# Shaping a minibinder against a MobC relaxosome protein

The target is a bacterial MobC family plasmid mobilization relaxosome protein.

Target sequence: MANRERDIQVKLRVTQQELDCIHIKMAQLGTSNREAYLRKMAIDGYVLRLDIPQLKEMIHLLRKAGNNINQIAKQVNTTQQLHSQDYHYIQQSLDAIWDKANEILQSLAALK

Starting binder sequence: DDDDENVIPVHVDDEESGRTYFAVVDVDDDNDNPLVDEIIRALIAVVAAKIIGAKKLRREPVSEFLSGLRELRRLFRRLRNQ

Predicted complex (target, then binder):
Amino acid sequence: MANRERDIQVKLRVTQQELDCIHIKMAQLGTSNREAYLRKMAIDGYVLRLDIPQLKEMIHLLRKAGNNINQIAKQVNTTQQLHSQDYHYIQQSLDAIWDKANEILQSLAALK
Amino acid sequence: DDDDENVIPVHVDDEESGRTYFAVVDVDDDNDNPLVDEIIRALIAVVAAKIIGAKKLRREPVSEFLSGLRELRRLFRRLRNQ
Repeated sequence: MANRERDIQVKLRVTQQELDCIHIKMAQLGTSNREAYLRKMAIDGYVLRLDIPQLKEMIHLLRKAGNNINQIAKQVNTTQQLHSQDYHYIQQSLDAIWDKANEILQSLAALK
Repeated sequence: DDDDENVIPVHVDDEESGRTYFAVVDVDDDNDNPLVDEIIRALIAVVAAKIIGAKKLRREPVSEFLSGLRELRRLFRRLRNQ
């Protein structure tokens, strides 16, 4: 039996605080096998897969805005200049994010 | 490092039922802005809590999400004023 039943890798980032919490919970169960622990919690926990286009669009907009702000912050630190054209592009992106956030929150408030 | 191609997992505790939900969202890209990461995680928690009908959540996820958006707007204004 050379074939591995678990032949798919899943990667995730954790903060140090999250990792510490995982280790505390593992210690409470008396296990040192983090991979097995995470599989058990993911399989036996209640998983809610959020395949919602509006949510994914909002995440995409937020990540693009974050990357753009990071790039502009580097430019300002390097050149001490912020061009008005760059400011306007980011402002439009932030306005779109706020509009989408209001739409999502209103849609969720309608759910009962 | 290719840790960004898969999943954003967010932990949601429903105090009334005592159940733990792992809300997962598939994503295609990554981001190195910690404020934005906090905003995204708060948003996922808001959506998940509403879908599961959690009644005894703190309203912290909605407050965290809105506070994060306000802080993002403030950060951008500070860049303008430099």

All structures and binding effects here are computed rather than measured, and may be mistaken.

## The binder's loop and helices

The starting binder is the first template. Once N33Q is introduced, its predicted interaction with the target persists essentially unaltered. In the binder's loop, N33 lies against target G66 and hydrogen bonds to N70. The longer glutamine keeps both contacts and also reaches target R63 and N67, but binder V27 and N31 lose hold of R63, which may offset the gain. The template stays.

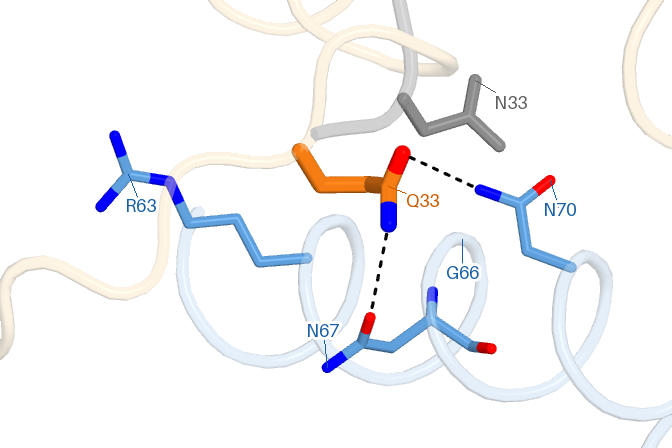
N33Q near target R63, G66, N67 and N70, with the old binder laid onto the new pose, the old side chain gray, the new one orange and target residues blue. In every panel, a dashed line is a polar contact in that particular model; a bond that most other predictions lack is treated as absent in the text.

The model suggests that R70W/R73W leaves affinity about where it was. Both arginines, in the binder's second helix, rest on target W98. W70 keeps that contact, while W73 shifts to target L94. Large rings can apparently stand in for the long arginine side chains, but without benefit, so neither is kept.

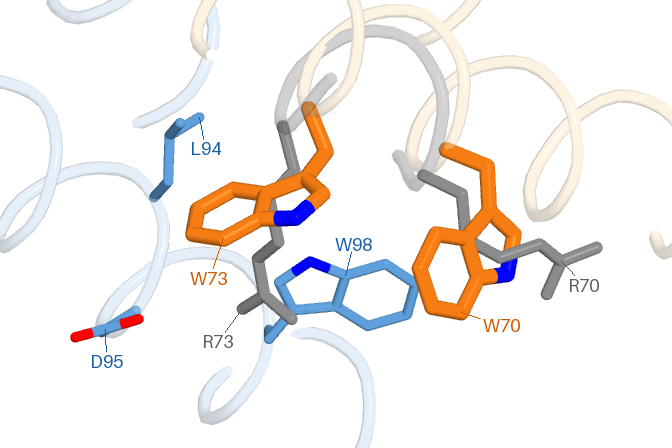
R70W and R73W with target L94, D95 and W98.

The D32E/I40L/L79F variant's computed affinity is lower than the template's. Loop residue 32 only grazes the target in either form, and L40 in the first helix meets the same target residues as I40: I59, L62 and R63. F79 extends leucine's contact with target A73 to I69 and I72. More contact evidently need not mean a better fit, although the contacts do not reveal which mutation costs affinity.

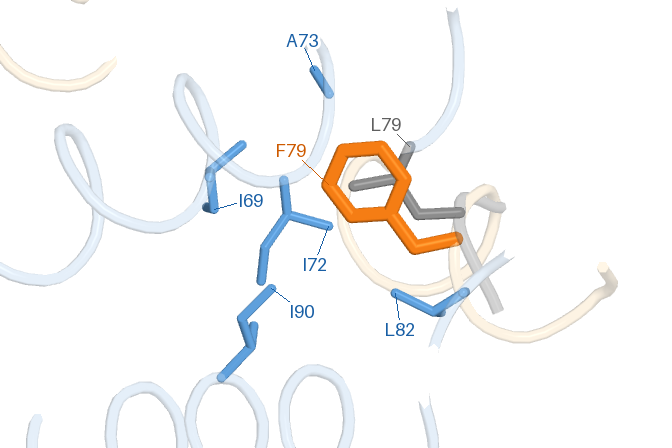
L79F with target I69, I72, A73, L82 and I90.

Once V27L/L66H/R73Y is introduced, the modelled interaction weakens. Loop residue 27 moves from target R63 to I59, which binder V25 no longer reaches. Y73 leaves target W98 for L94 and hydrogen bonds to D95. In the same helix, the more polar H66 nearly loses leucine's contact with target L105, a plausible cost that cannot be separated from the others.

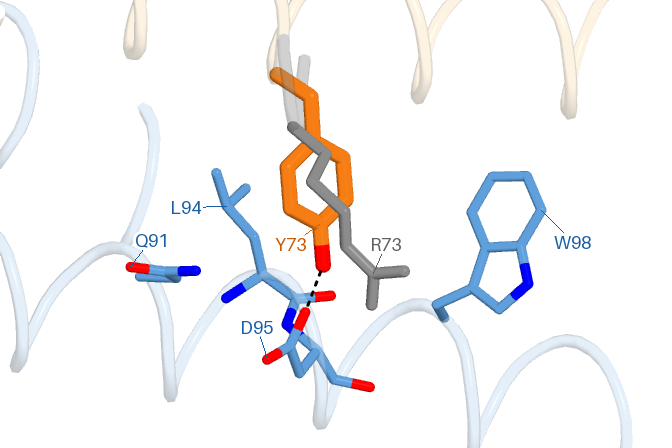
R73Y with target Q91, L94, D95 and W98.

## The paired strands and the binder's amino terminus

The model suggests that V24G/D30E/V47N leaves affinity far lower than before. Binder V24 belongs to the second strand, which pairs with a target strand. Glycine preserves the backbone hydrogen bonds to target L48 and L50, but loses the packing on R49 and generally favors strands less. N47 puts a polar amide in the first helix, where valine met target L50 and L55, and retains only L55. Either change could outweigh the new bond from E30's backbone to target N67.

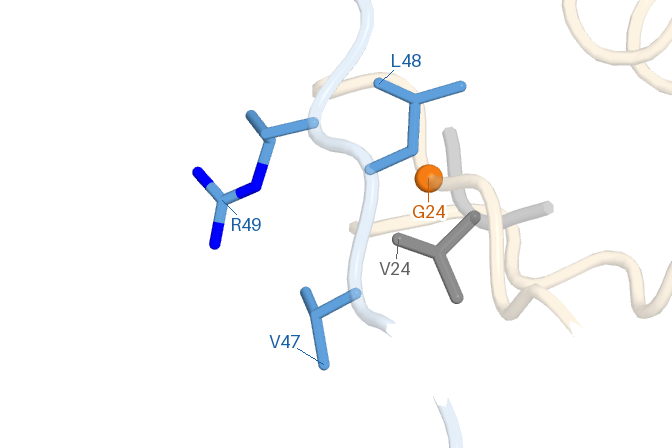
V24G with target V47, L48 and R49.

Seemingly, the D26K variant's predicted affinity is the same as the template's. At the end of the binder's second strand, D26 forms a salt bridge with target R49, whereas lysine merely brushes target K56. The bridge appears dispensable, or small packing gains elsewhere make up for it. D26 stays.

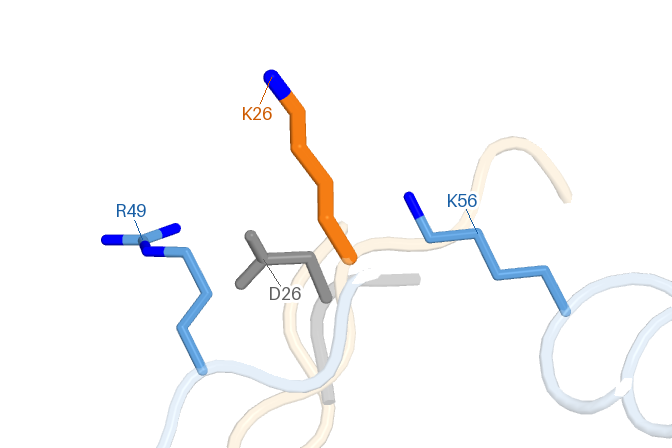
D26K with target R49 and K56.

Once F22P/L69A/R73L is introduced, the predicted interaction weakens sharply, and the complex can no longer be placed with confidence. In the template, binder F22 touches target M41 and G45 and makes backbone hydrogen bonds with Y46 and L48, while binder L69 and R73 cover target W98. Proline lacks a backbone NH and probably disrupts the strand pairing, and the shorter helix side chains may uncover W98. These explanations remain untested individually.

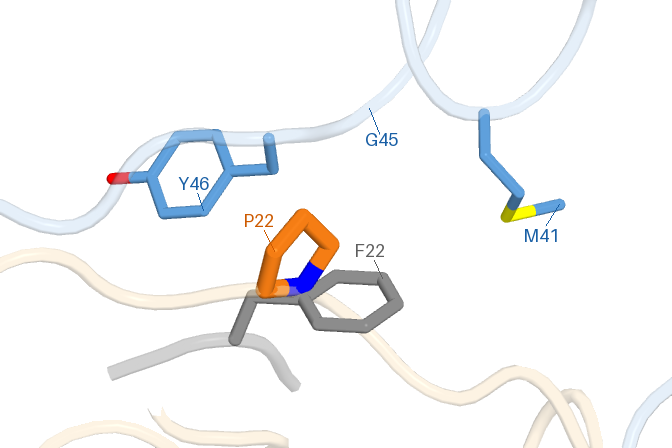
F22P with target M41, G45 and Y46.

The model suggests that D2E leaves affinity about where it was. Neither acid makes a lasting target contact from the binder's amino terminus, so the extra methylene has little to act on. The starting binder remains the template.

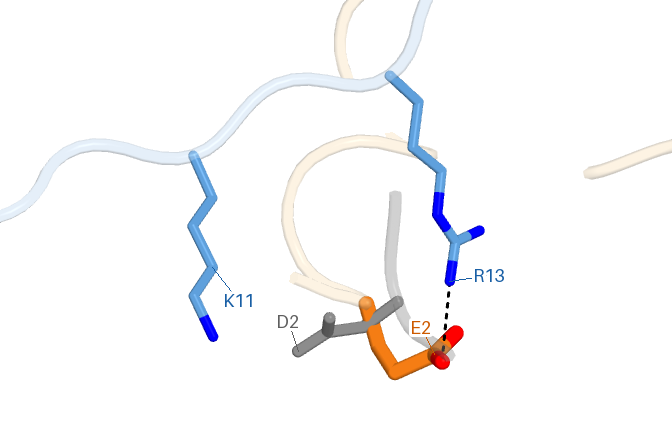
D2E with target K11 and R13.

## The target helix from R63 to V76

The N31G/N33Q/R58Y variant's computed affinity is higher than the template's. G31 gives up most of asparagine's packing on target R63, and Q33 keeps the contacts with target G66 and N70. In the second helix, Y58 lightly touches target L105 and L108, where arginine had no steady partner. Since N33Q alone was neutral, the gain may come from glycine's backbone freedom, the tyrosine or the combination. This variant becomes the template.

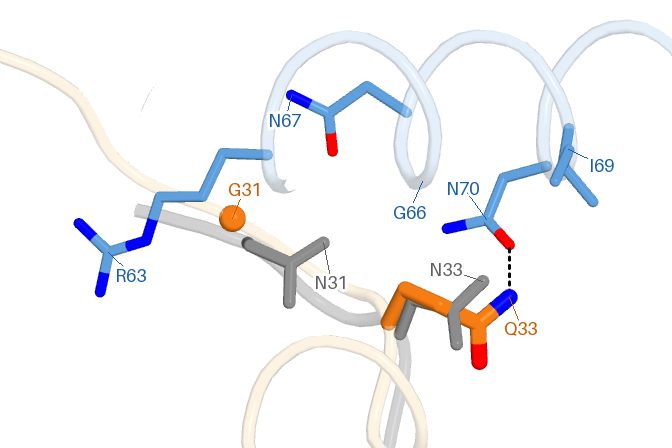
N31G and N33Q with target R63, G66, N67, I69 and N70.

Once D37E/L79I is introduced, the modelled interaction strengthens. D37, in the binder's first helix, has no steady target contact, but the longer glutamate forms a salt bridge with target R63. I79 keeps leucine's contact with target A73, and binder D32 gains contacts with target N67 and N70. The bridge is an attractive explanation, though it is not tested alone. Both mutations join the template.

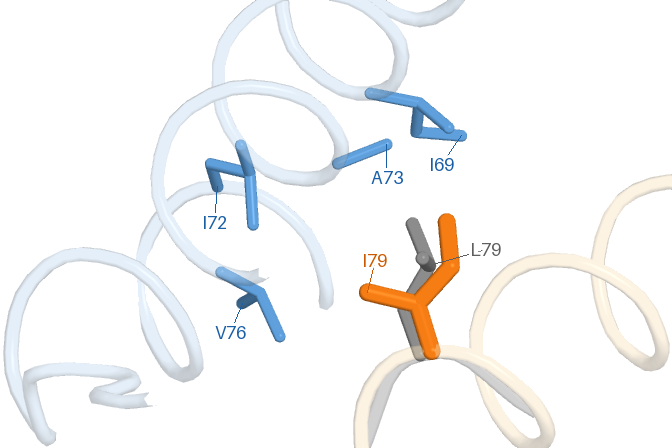
L79I with target I69, I72, A73 and V76.

The model suggests that Q33G/K50Y leaves affinity lower than before. Y50, in the first helix, lies on target L108 and L111 as lysine did. G33, however, loses the packing on target G66 and N70 and the hydrogen bond to N70, while binder D30 and D32 lose their backbone bonds to target N67. A loosened loop is the likelier cause, and the template is retained.

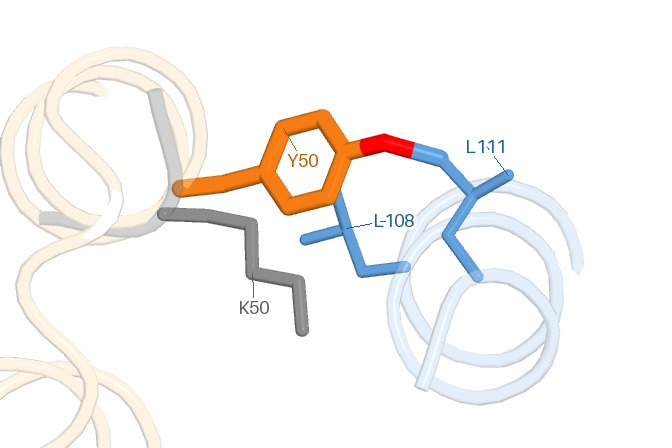
K50Y with target L108 and L111.

Seemingly, the R70K/I79E variant's predicted affinity is far below the template's. K70 only skims target W98, on which arginine rested, and E79 loses isoleucine's contact with target A73. A carboxylate is a poor match for that nonpolar patch, and lysine lacks arginine's flat guanidinium group, so both may contribute. Binder D32 also loses backbone bonds to target N67 and N70.

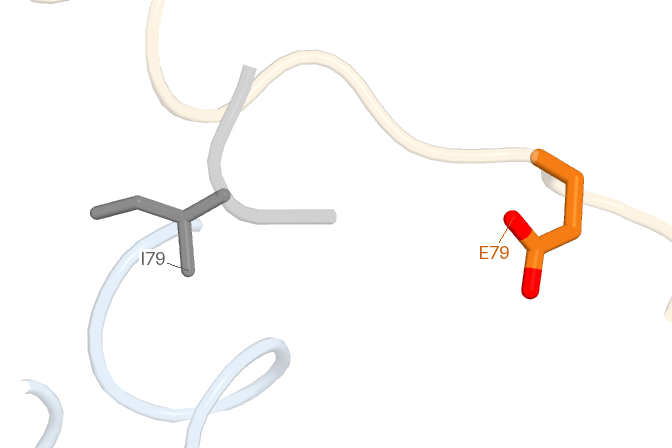
I79E, with the old binder laid onto the new pose and no target residue near enough to draw.

Once R19K/D30K/Q33N is introduced, the computed interaction persists much as before. Strand residue K19 still lies on target Y46, K30 keeps the backbone bond to target N67, and N33 matches glutamine's contacts with target G66 and N70. With the same partners engaged, there is no evident advantage, and the template stays.

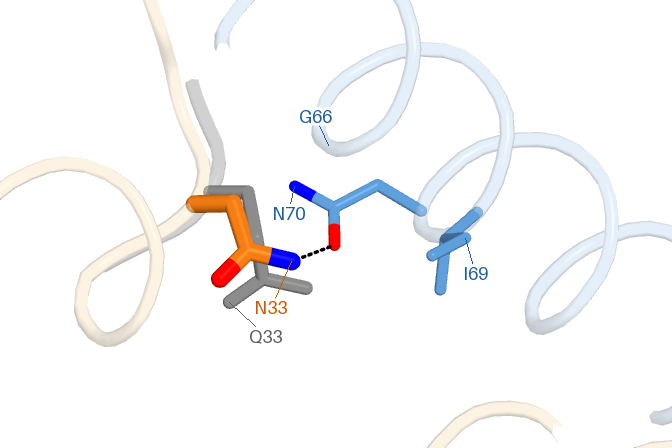
Q33N with target G66, I69 and N70.

The model suggests that D30K alone leaves affinity far lower than before. This time K30 loses the backbone bond to target N67 and just brushes R63. Binder D32 also loses its bond to N67, and D29 its bond to target H60. Charge reversal cannot be the whole explanation, because the preceding variant tolerates it. The effect seems to depend on whether the surrounding loop stays seated, and D30 is retained.

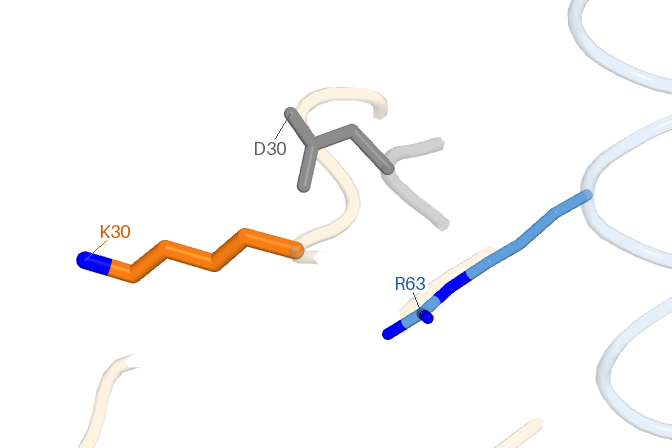
D30K with target R63.

## The helical faces of the interface

The L75Y variant's computed affinity is higher than the template's. In the binder's second helix, L75 hardly reaches target I69, whereas the larger tyrosine ring settles against it. Along the same helix, V62 gains contact with target L105 and L66 with W98. Better nonpolar packing seems to outweigh the lost contacts of binder F22 with target M41 and binder R80 with target Y87. Here the gain belongs to a single mutation, which enters the template.

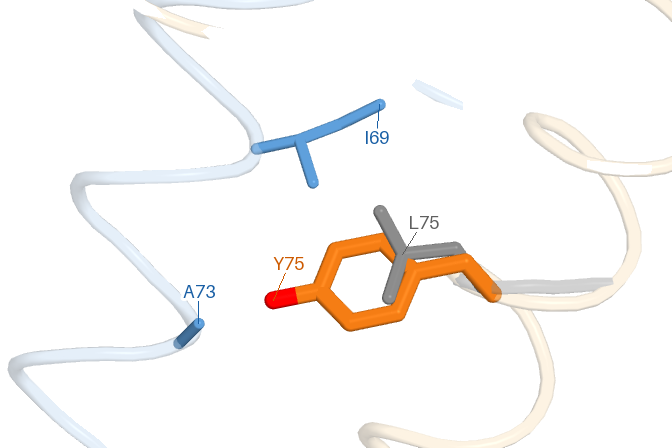
L75Y with target I69 and A73.

Once I51L/R73A is introduced, the predicted interaction weakens greatly. I51, in the first helix, packs against target L48, but the differently branched leucine only grazes L48, L50 and I52. Binder R73 now both covers target W98 and forms a salt bridge with D95, and alanine can do neither. Since tryptophan was tolerated at 73 earlier, lost bulk may matter more than lost charge, though I51L could also be responsible.

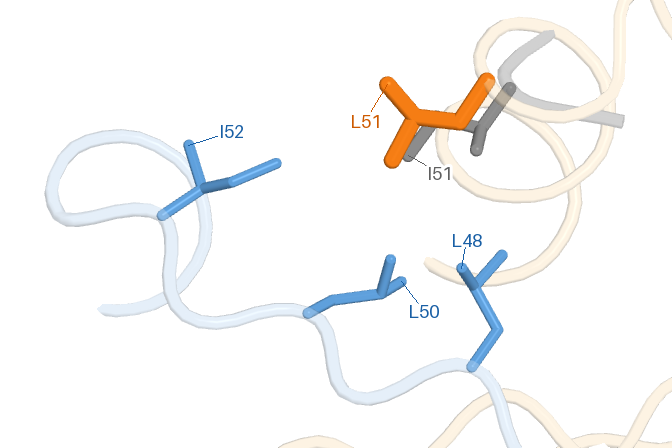
I51L with target L48, L50 and I52.

The model suggests that V36Y/R70E/I79R leaves affinity far lower than before. In the first helix, Y36 keeps target L62 but trades R63 for A65, G66 and I69, and binder D30 loses its backbone bond to target N67. E70 still touches target W98, while R79 abandons target I72, A73 and V76 for Y87. As with I79E, a charged residue leaves this nonpolar patch, but both variants also change R70, so the cause remains uncertain.

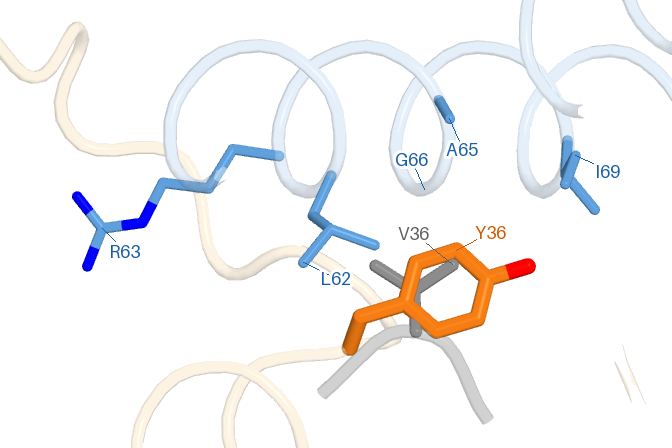
V36Y with target L62, R63, A65, G66 and I69.

## What the target asks of a binder

The best design is the last template, carrying N31G/N33Q/D37E/R58Y/L75Y/L79I. It has a confidently modelled interface and is predicted to bind far better than the starting binder.

Final binder sequence: DDDDENVIPVHVDDEESGRTYFAVVDVDDDGDQPLVEEIIRALIAVVAAKIIGAKKLYREPVSEFLSGLRELRRYFRRIRNQ

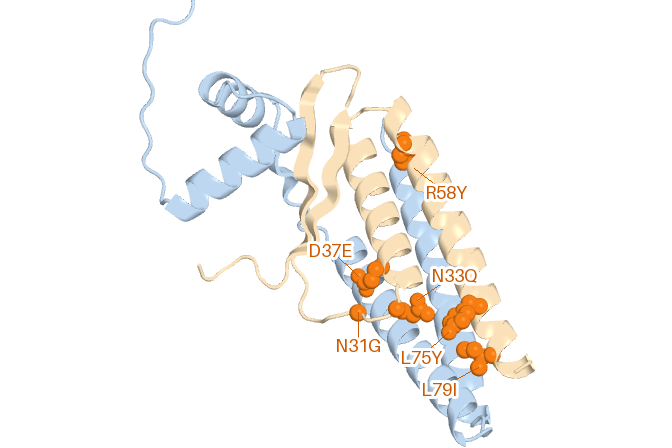
The final complex, with the target pale blue, the binder pale orange and side chains that differ from the start as orange spheres.

The predictions favor an intact binder strand, with T20, F22 and V24 pairing through their backbones with target Y46, L48 and L50. Proline and glycine appear there only in much poorer variants. Beside the strand, aliphatic binder residues at 40, 43, 44, 47 and 51 cover target L48, L50, L55, M58, I59 and L62.

The favored loop stays seated against target N67 and N70, with an amide side chain at binder position 33. Acids at binder 29 and 37 pair with target R63. Lysine at 30 is risky, whereas the charge at 26 seems to matter little.

On the binder's second helix, the predictions favor nonpolar L66 and L69 and large side chains at 70 and 73 around target W98, aromatic Y75 and F76 against target I69, and aliphatic I79 against target I72, A73 and V76. They caution against charge at 79, a small residue at 73 and polar replacements at 47 or 66, although each of these warnings comes from variants with several mutations.